# Sequence changes in a minibinder against HyCI

The target is the hydrogenase 3 maturation endopeptidase HyCI.

Target sequence: MLELLKNRLKGKVLILGVGNPLRGDDGAGPYLIEQLNGKIDAALLDCGEVPENFLGKIVQLRPDTILIIETVHLGASPGAAAIIDVDAFDRTSYSTHHASLRLFMNYLKIEIGAEVFVLGIQPKKTEFGMKISNEVKKTLSILKDILIKYEGMVLTLGL

Starting binder: MKTKLEKMLEKGRARIVESDEPDGFAIYLEVYPSPDSLPIQYFFPNPNNEWAISREEAEKIVERY

Predicted starting complex, target first:
């Protein structure tokens, strides 16, 4: 069990899915949000490609932890994953198309005081019209089960 | 001849981390993009919660540093 993720998901958790479902593996974030819907206590937002449009809603939610799910070019095999904090995300050589996300994450950290980090997934294919690859879909299935285990709805007797 | 991964491990720029999970052990790679930064924690999810990063995979990941 990945204790690292468990120890980061504290307080009121918000999970953001970022990406474009029409572009193969770039749809990984939105796909995972859809798969989690109705199955966990964490708040869920499918942001598409523009998480900034949801800033007002995020402020109203007042989350303690914000986990962002998206694809990141990690230099790894497809389906590999990484946990990336704001400071590391800002300083990495991975920042091809993520400059606006970096600014967004810093804003959330400073202005809301939330703990913000990315769970990045190495894509295989991101061309328009492609489906999510088998490698990424396998990773998303495993991450779904982990997140449900950590943030799943608790069945309680009378409370 | 030492690999880039071996050099980074010796200098503390990278770390191999073992999990003490009761259903197996997981190995993930931490890389520090700069000396005072937080690490990036790389793993390969699998259905048995064995998050092993192979030596080949770790060497591939560190090439960009």
């Amino acid at each position: 069990m990945l204790e690292l993720l468990k120890n980061r998901l504290k307080g009121k958790v918000l999970i953001l899915g970022v990406g474009n479902p029409l572009r193969g593996d770039d749809g990984a974030g939105p796909y995972l949000i859809e798969q989690l819907n109705g199955k966990i206590d964490a708040a869920l937002l499918d942001c598409g490609e523009v998480p900034e449009n949801f800033l007002g809603k995020i402020v109203q939610l007042r989350p303690d932890t914000i986990l962002i799910i998206e694809t990141v070019h990690l230099g790894a095999s497809p389906g590999a994953a990484a946990i990336i904090d704001v400071d590391a995300f800002d300083r990495t050589s991975y920042s091809t198309h993520h400059a606006s996300l970096r600014l967004f994450m810093n804003y959330l950290k400073i202005e809301i005081g939330a703990e913000v980090f990315v769970l990045g997934i190495q894509p295989k294919k991101t061309e328009f019209g492609m489906k999510i690859s088998n490698e990424v879909k396998k990773t998303l299935s495993i991450l779904k089960d982990i997140l449900i285990k950590y943030e799943g709805m608790v069945l309680t007797l009378g409370l | 001849m030492k690999t880039k991964l071996e050099k980074m491990l010796e200098k503390g720029r990278a770390r191999i981390v073992e999990s003490d999970e009761p259903d197996g052990f997981a190995i993930y790679l931490e890389v520090y993009p700069s000396p005072d930064s937080l690490p990036i924690q790389y793993f390969f999810p699998n259905p048995n919660n064995e998050w092993a990063i192979s030596r080949e995979e770790a060497e591939k990941i560190v090439e960009r540093y």

Every structure and every effect on binding described here comes from computation, with nothing measured in the laboratory.

## Y28→W/F43→R

What happens when the starting binder receives Y28→W/F43→R, on its second and third strands?

The result is a predicted loss. Y28 lies against target L2 and L4, whereas W28 finds no lasting partner. R43 keeps the backbone hydrogen bond to target A81 and reaches L4, but gives up phenylalanine's packing against L2 and A81 through I83. A charge probably suits this nonpolar patch poorly, though either change could be responsible.

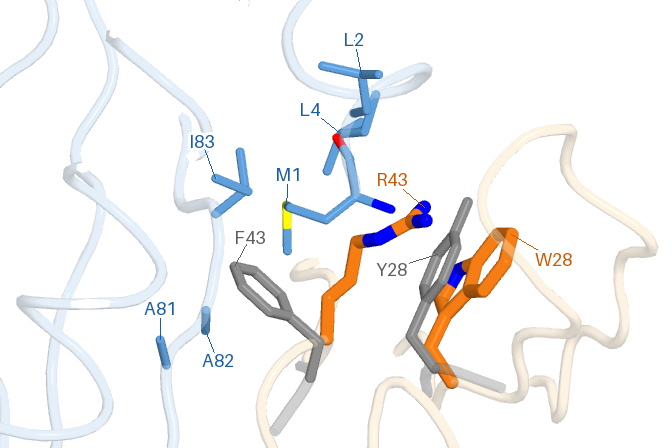
Y28→W/F43→R, with old side chains in gray, new ones in orange, and target residues including L2, L4 and I83 in blue. In every panel, a dashed line is a polar contact in that particular model; the text counts only contacts that most of the models share.

## Y42→P/I61→V

How does the starting design respond to Y42→P/I61→V, in its third strand and second helix?

This pair is expected to hurt badly. Originally, Y42 touches target L74 and A82 and hydrogen-bonds to Y94, while binder I61 meets target A76. The mutant cannot be placed reliably, so its contacts are unknown. Proline lacks a backbone NH and may distort the strand that pairs with the target.

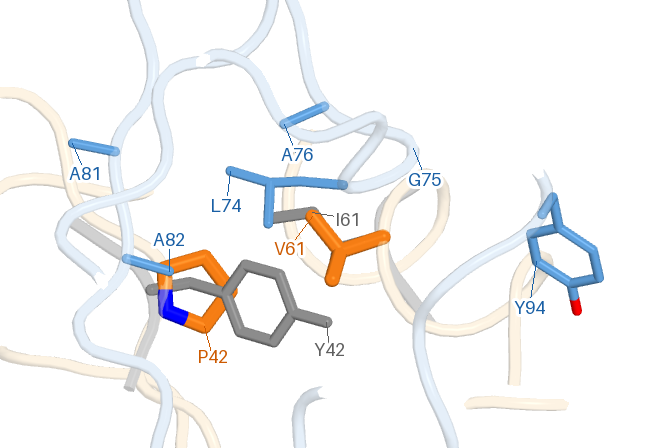
Y42→P/I61→V with target L74, A76, A82 and Y94.

## F44→A/W51→L

What follows from shrinking two aromatic side chains with F44→A/W51→L?

A large predicted gain follows, and this mutant becomes the current lead. On the third strand, F44 spans target S77, G79 and A80, while alanine touches only A80. In the following loop, L51 keeps target I142 and I146 but releases L2. Binder P45 and N46 now reach target K138. Smaller side chains may let this segment settle better, but neither change can be credited alone.

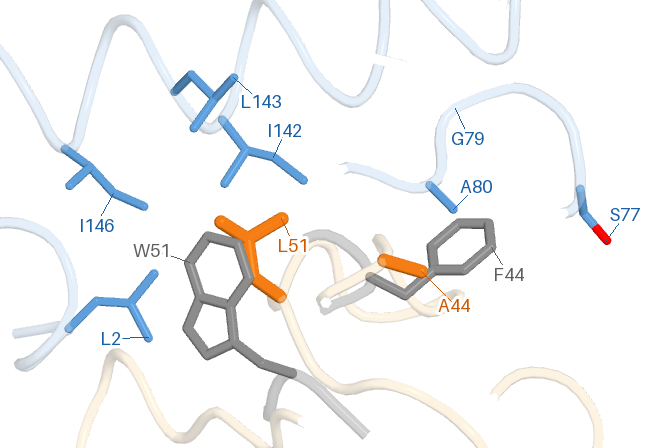
F44→A/W51→L with target L2, S77, A80, I142 and I146.

## E21→I

Does a nonpolar loop residue, E21→I, help or hurt the current lead?

It is expected to hurt. E21 has no persistent target contact in this lead, and isoleucine adds one with target L2, so the contacts do not explain the loss.

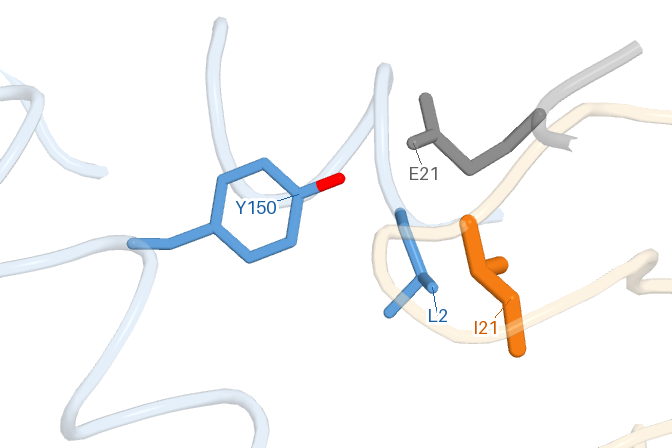
E21→I near target L2 and Y150, with the old binder overlaid on the new pose.

## I61→V

What does I61→V do by itself in the second helix?

It brings a large predicted loss. Valine still meets target A76, but binder Y28, L38 and F43 lose contact with target L4, D85 and A82, respectively. The missing carbon may affect how the helix supports the fold. This change could also have contributed to the result of Y42→P/I61→V.

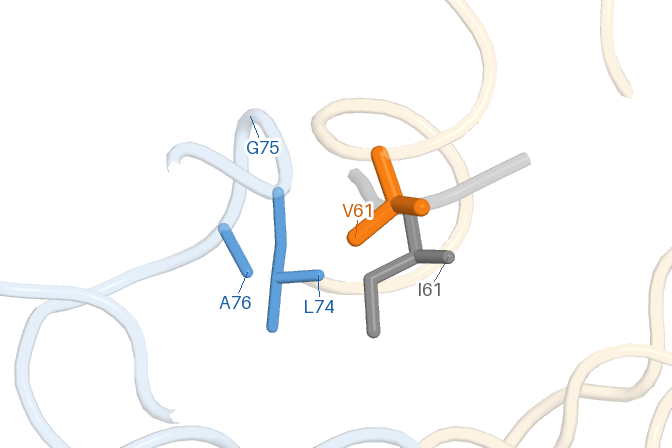
I61→V beside target L74, G75 and A76.

## L38→N

How does the polar loop change L38→N fare?

Predicted binding is essentially unchanged, and the lead keeps leucine. Asparagine preserves the contact with target D85 and adds hydrogen bonds to D85 and D87. Such bonds may merely replace bonds to water, and some nonpolar packing disappears elsewhere.

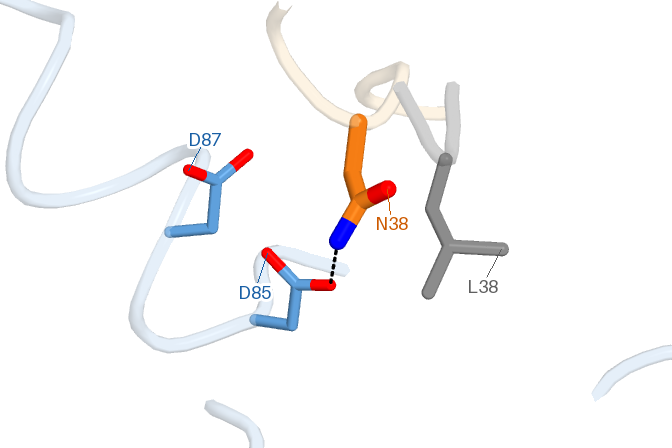
L38→N beside target D85 and D87.

## Q41→I

What is the effect of Q41→I on the third strand?

It is expected to help, and the mutant becomes the current lead. Both residues touch target L4 and pair with the backbone of I83. Isoleucine plausibly offers leucine a better nonpolar partner, and its branched side chain favors strands. Binder E21 and D23 also gain hydrogen bonds to the target's N-terminal backbone.

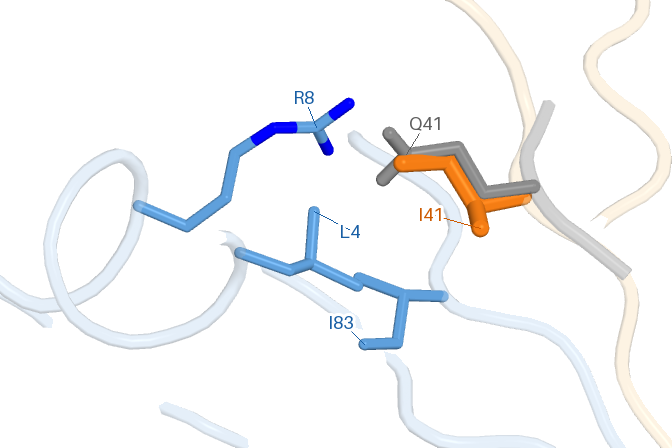
Q41→I with target L4, R8 and I83.

## D23→R/K60→E

What comes of reversing two charges with D23→R/K60→E?

The pair gives a predicted loss. Loop residue D23 hydrogen-bonds to the backbone of target M1 and L2; arginine does not, and binder E21 loses its bonds there too. On the helix, position 60 trades contact with target A76 for a hydrogen bond to S77. Releasing the target's N-terminus is a plausible cause, although the changes are not separated.

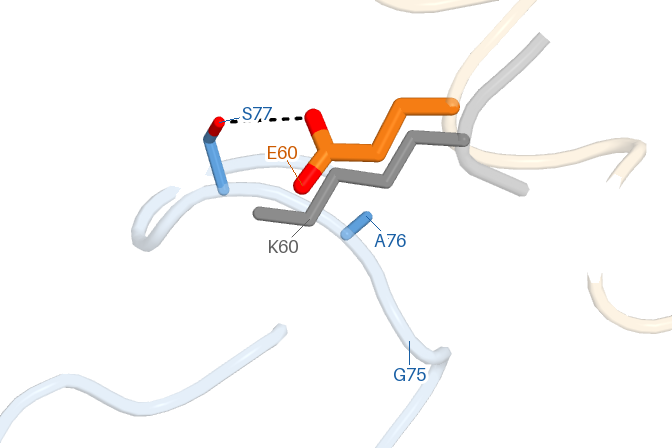
K60→E beside target G75, A76 and S77.

## E21→D/P39→S

How do the loop changes E21→D/P39→S compare with the current lead?

They produce a large predicted loss. In this lead, E21 bonds to the backbone of target M1, L2 and E3, which the shorter aspartate apparently cannot reach. S39 loses proline's backbone hydrogen bond to target R8 and only grazes I83 and A88. Lost reach, a looser loop or both may be responsible.

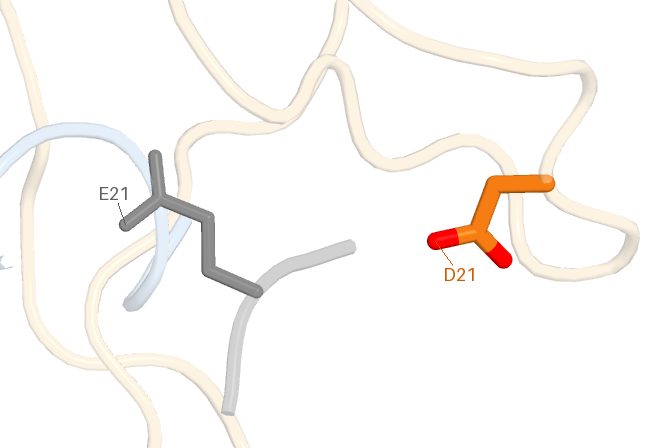
E21→D with the old binder overlaid on the new pose and no target residue near enough to draw.

## K60→R

Does exchanging one positive side chain for another, K60→R, matter?

The prediction stays about level, so lysine remains. Arginine keeps target A76 and adds a hydrogen bond to S77, while binder S34 loses its bond to target R91, perhaps offsetting it.

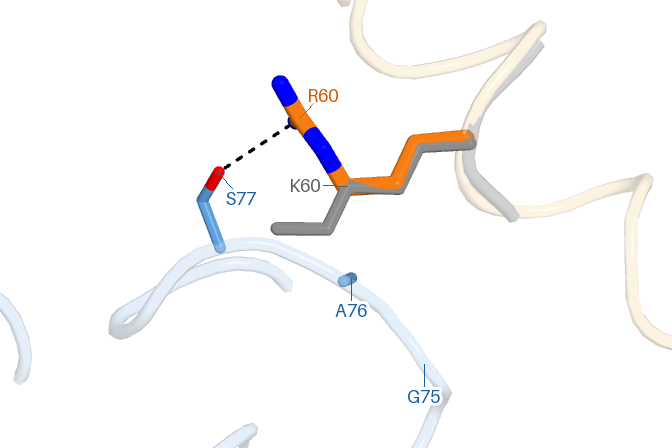
K60→R with target G75, A76 and S77.

## Y42→L

What happens when Y42→L puts an aliphatic residue in the third strand?

This is expected to hurt. Leucine retains target A82 but loses both the contact with L74 and the hydrogen bond to Y94. The single change suggests that tyrosine's ring, its hydroxyl or both are useful here.

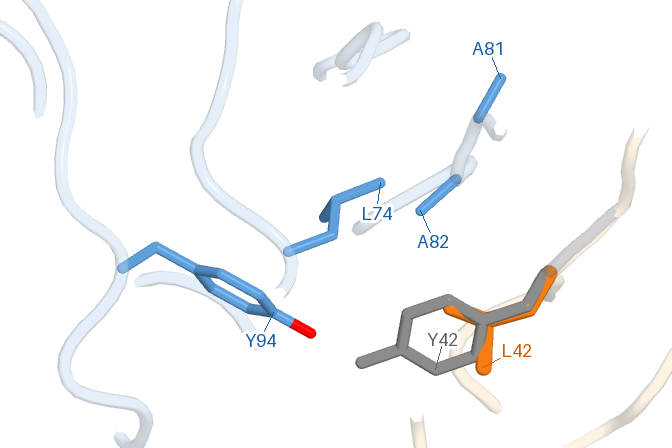
Y42→L with target L74, A81, A82 and Y94.

## L51→G

How does removing a loop side chain, L51→G, affect the current lead?

The predicted loss is large. In the lead, L51 rests against target M1 and I142, whereas glycine holds neither. Binder F25 picks up these contacts without rescuing the design. Position 51 seems to need some nonpolar bulk, and glycine may also loosen the loop.

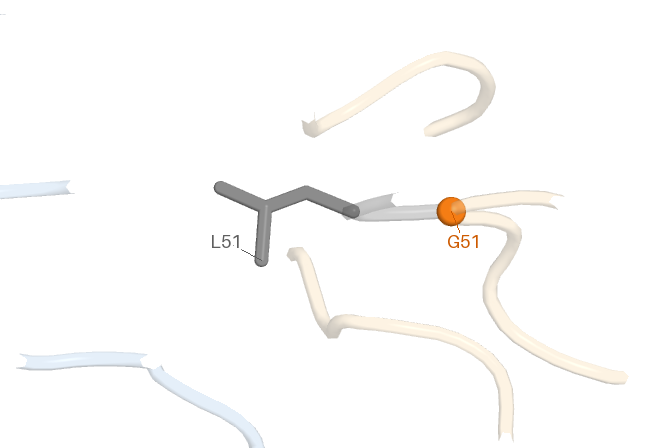
L51→G with the old binder superposed on the new pose and no target residue within drawing distance.

## K60→L/R64→L

What do two leucines in the second helix, K60→L/R64→L, bring?

They are expected to hurt greatly. L60 gives up target A76 and only brushes G75. L64 loses arginine's hydrogen bond to the backbone of target H73, though it contacts L74, S93 and Y94. This target surface may prefer long side chains with polar tips, but the loss cannot be assigned to one position.

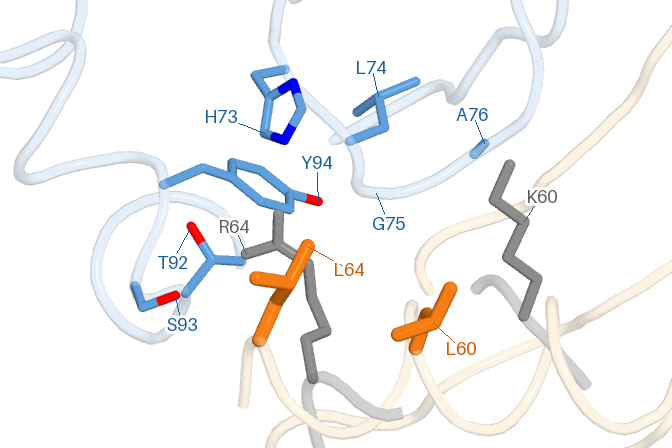
K60→L/R64→L with target H73 through A76 and T92 through Y94.

## Y42→S/R64→F

What results from Y42→S/R64→F, which removes a ring from the strand and adds one to the helix?

A large predicted loss results. S42 makes a backbone bond to target I83 but lacks tyrosine's contacts with L74, A82 and Y94. F64 lies against target H73 through G75 and Y94, without arginine's hydrogen bond. The new packing apparently cannot replace what the pair removes.

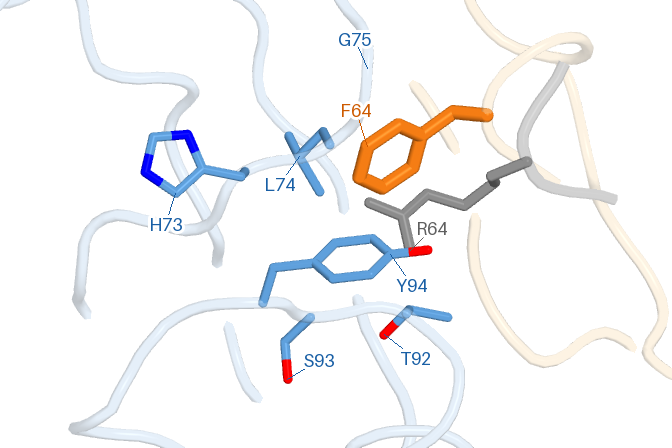
R64→F with target H73, L74, G75 and Y94.

## Y42→K/F43→L

How does the third strand take Y42→K/F43→L?

The pair is expected to hurt severely. In the lead, these two rings together contact target M1, L74, A81 through I83, Y94 and L143. The mutant has no dependable modelled placement, so blaming lost aromatic packing remains an inference.

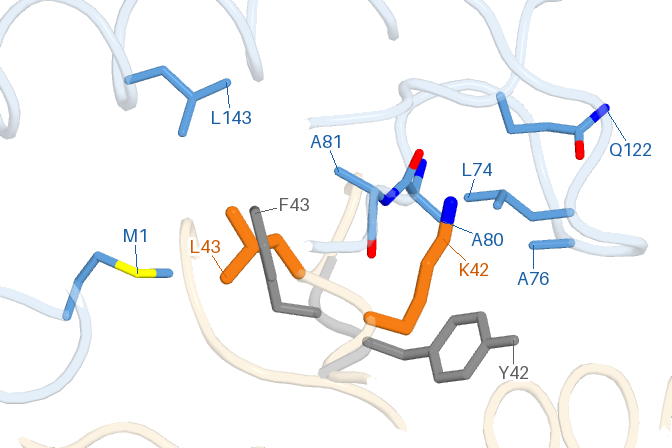
Y42→K/F43→L overlaid on the earlier design's pose, with target residues including M1, L74, A81 and L143.

## N49→T

What does the loop change N49→T, from one small polar residue to another, do?

It causes a large predicted loss. N49 touches and hydrogen-bonds to target K138, while threonine only skims I142. Binder D23 and Y28 also lose contacts at the target's N-terminus. Asparagine may supply both the reach and the backbone shape this loop needs.

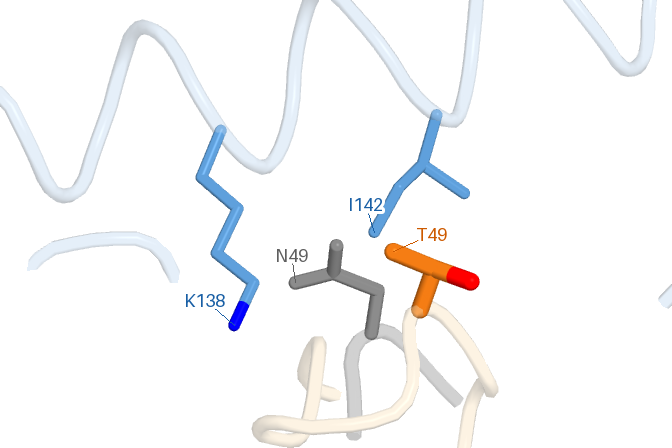
N49→T with target K138 and I142.

## What HyCI wants from a binder

The best design carries Q41→I/F44→A/W51→L, a large predicted gain over the start, and its interface is modelled with confidence.

Final binder: MKTKLEKMLEKGRARIVESDEPDGFAIYLEVYPSPDSLPIIYFAPNPNNELAISREEAEKIVERY

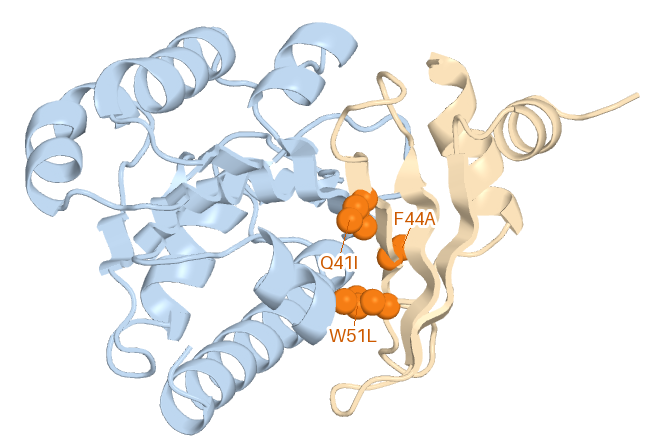
The final complex, with the target pale blue, the binder pale orange and side chains that differ from the start as orange spheres.

The predictions favor a binder strand paired with the backbone of target A81 and I83. On it, they favor nonpolar I41 against target L4, tyrosine at 42 reaching target L74 and Y94, and probably phenylalanine at 43. Small A44 and medium-sized L51 are favored as a pair.

Around that strand, the preferred binder keeps acidic E21 and D23 at the target's N-terminus, N49 at target K138, I61 against target A76, and R64 bonded to target H73. Support for binder D23, F43 and R64 comes only from paired changes. Binder position 38 tolerates asparagine, and 60 tolerates arginine.

The predictions argue against replacing binder Y42 or N49, shortening I61, or stripping position 51 to glycine. They probably also disfavor proline or positive charge in the middle of the pairing strand.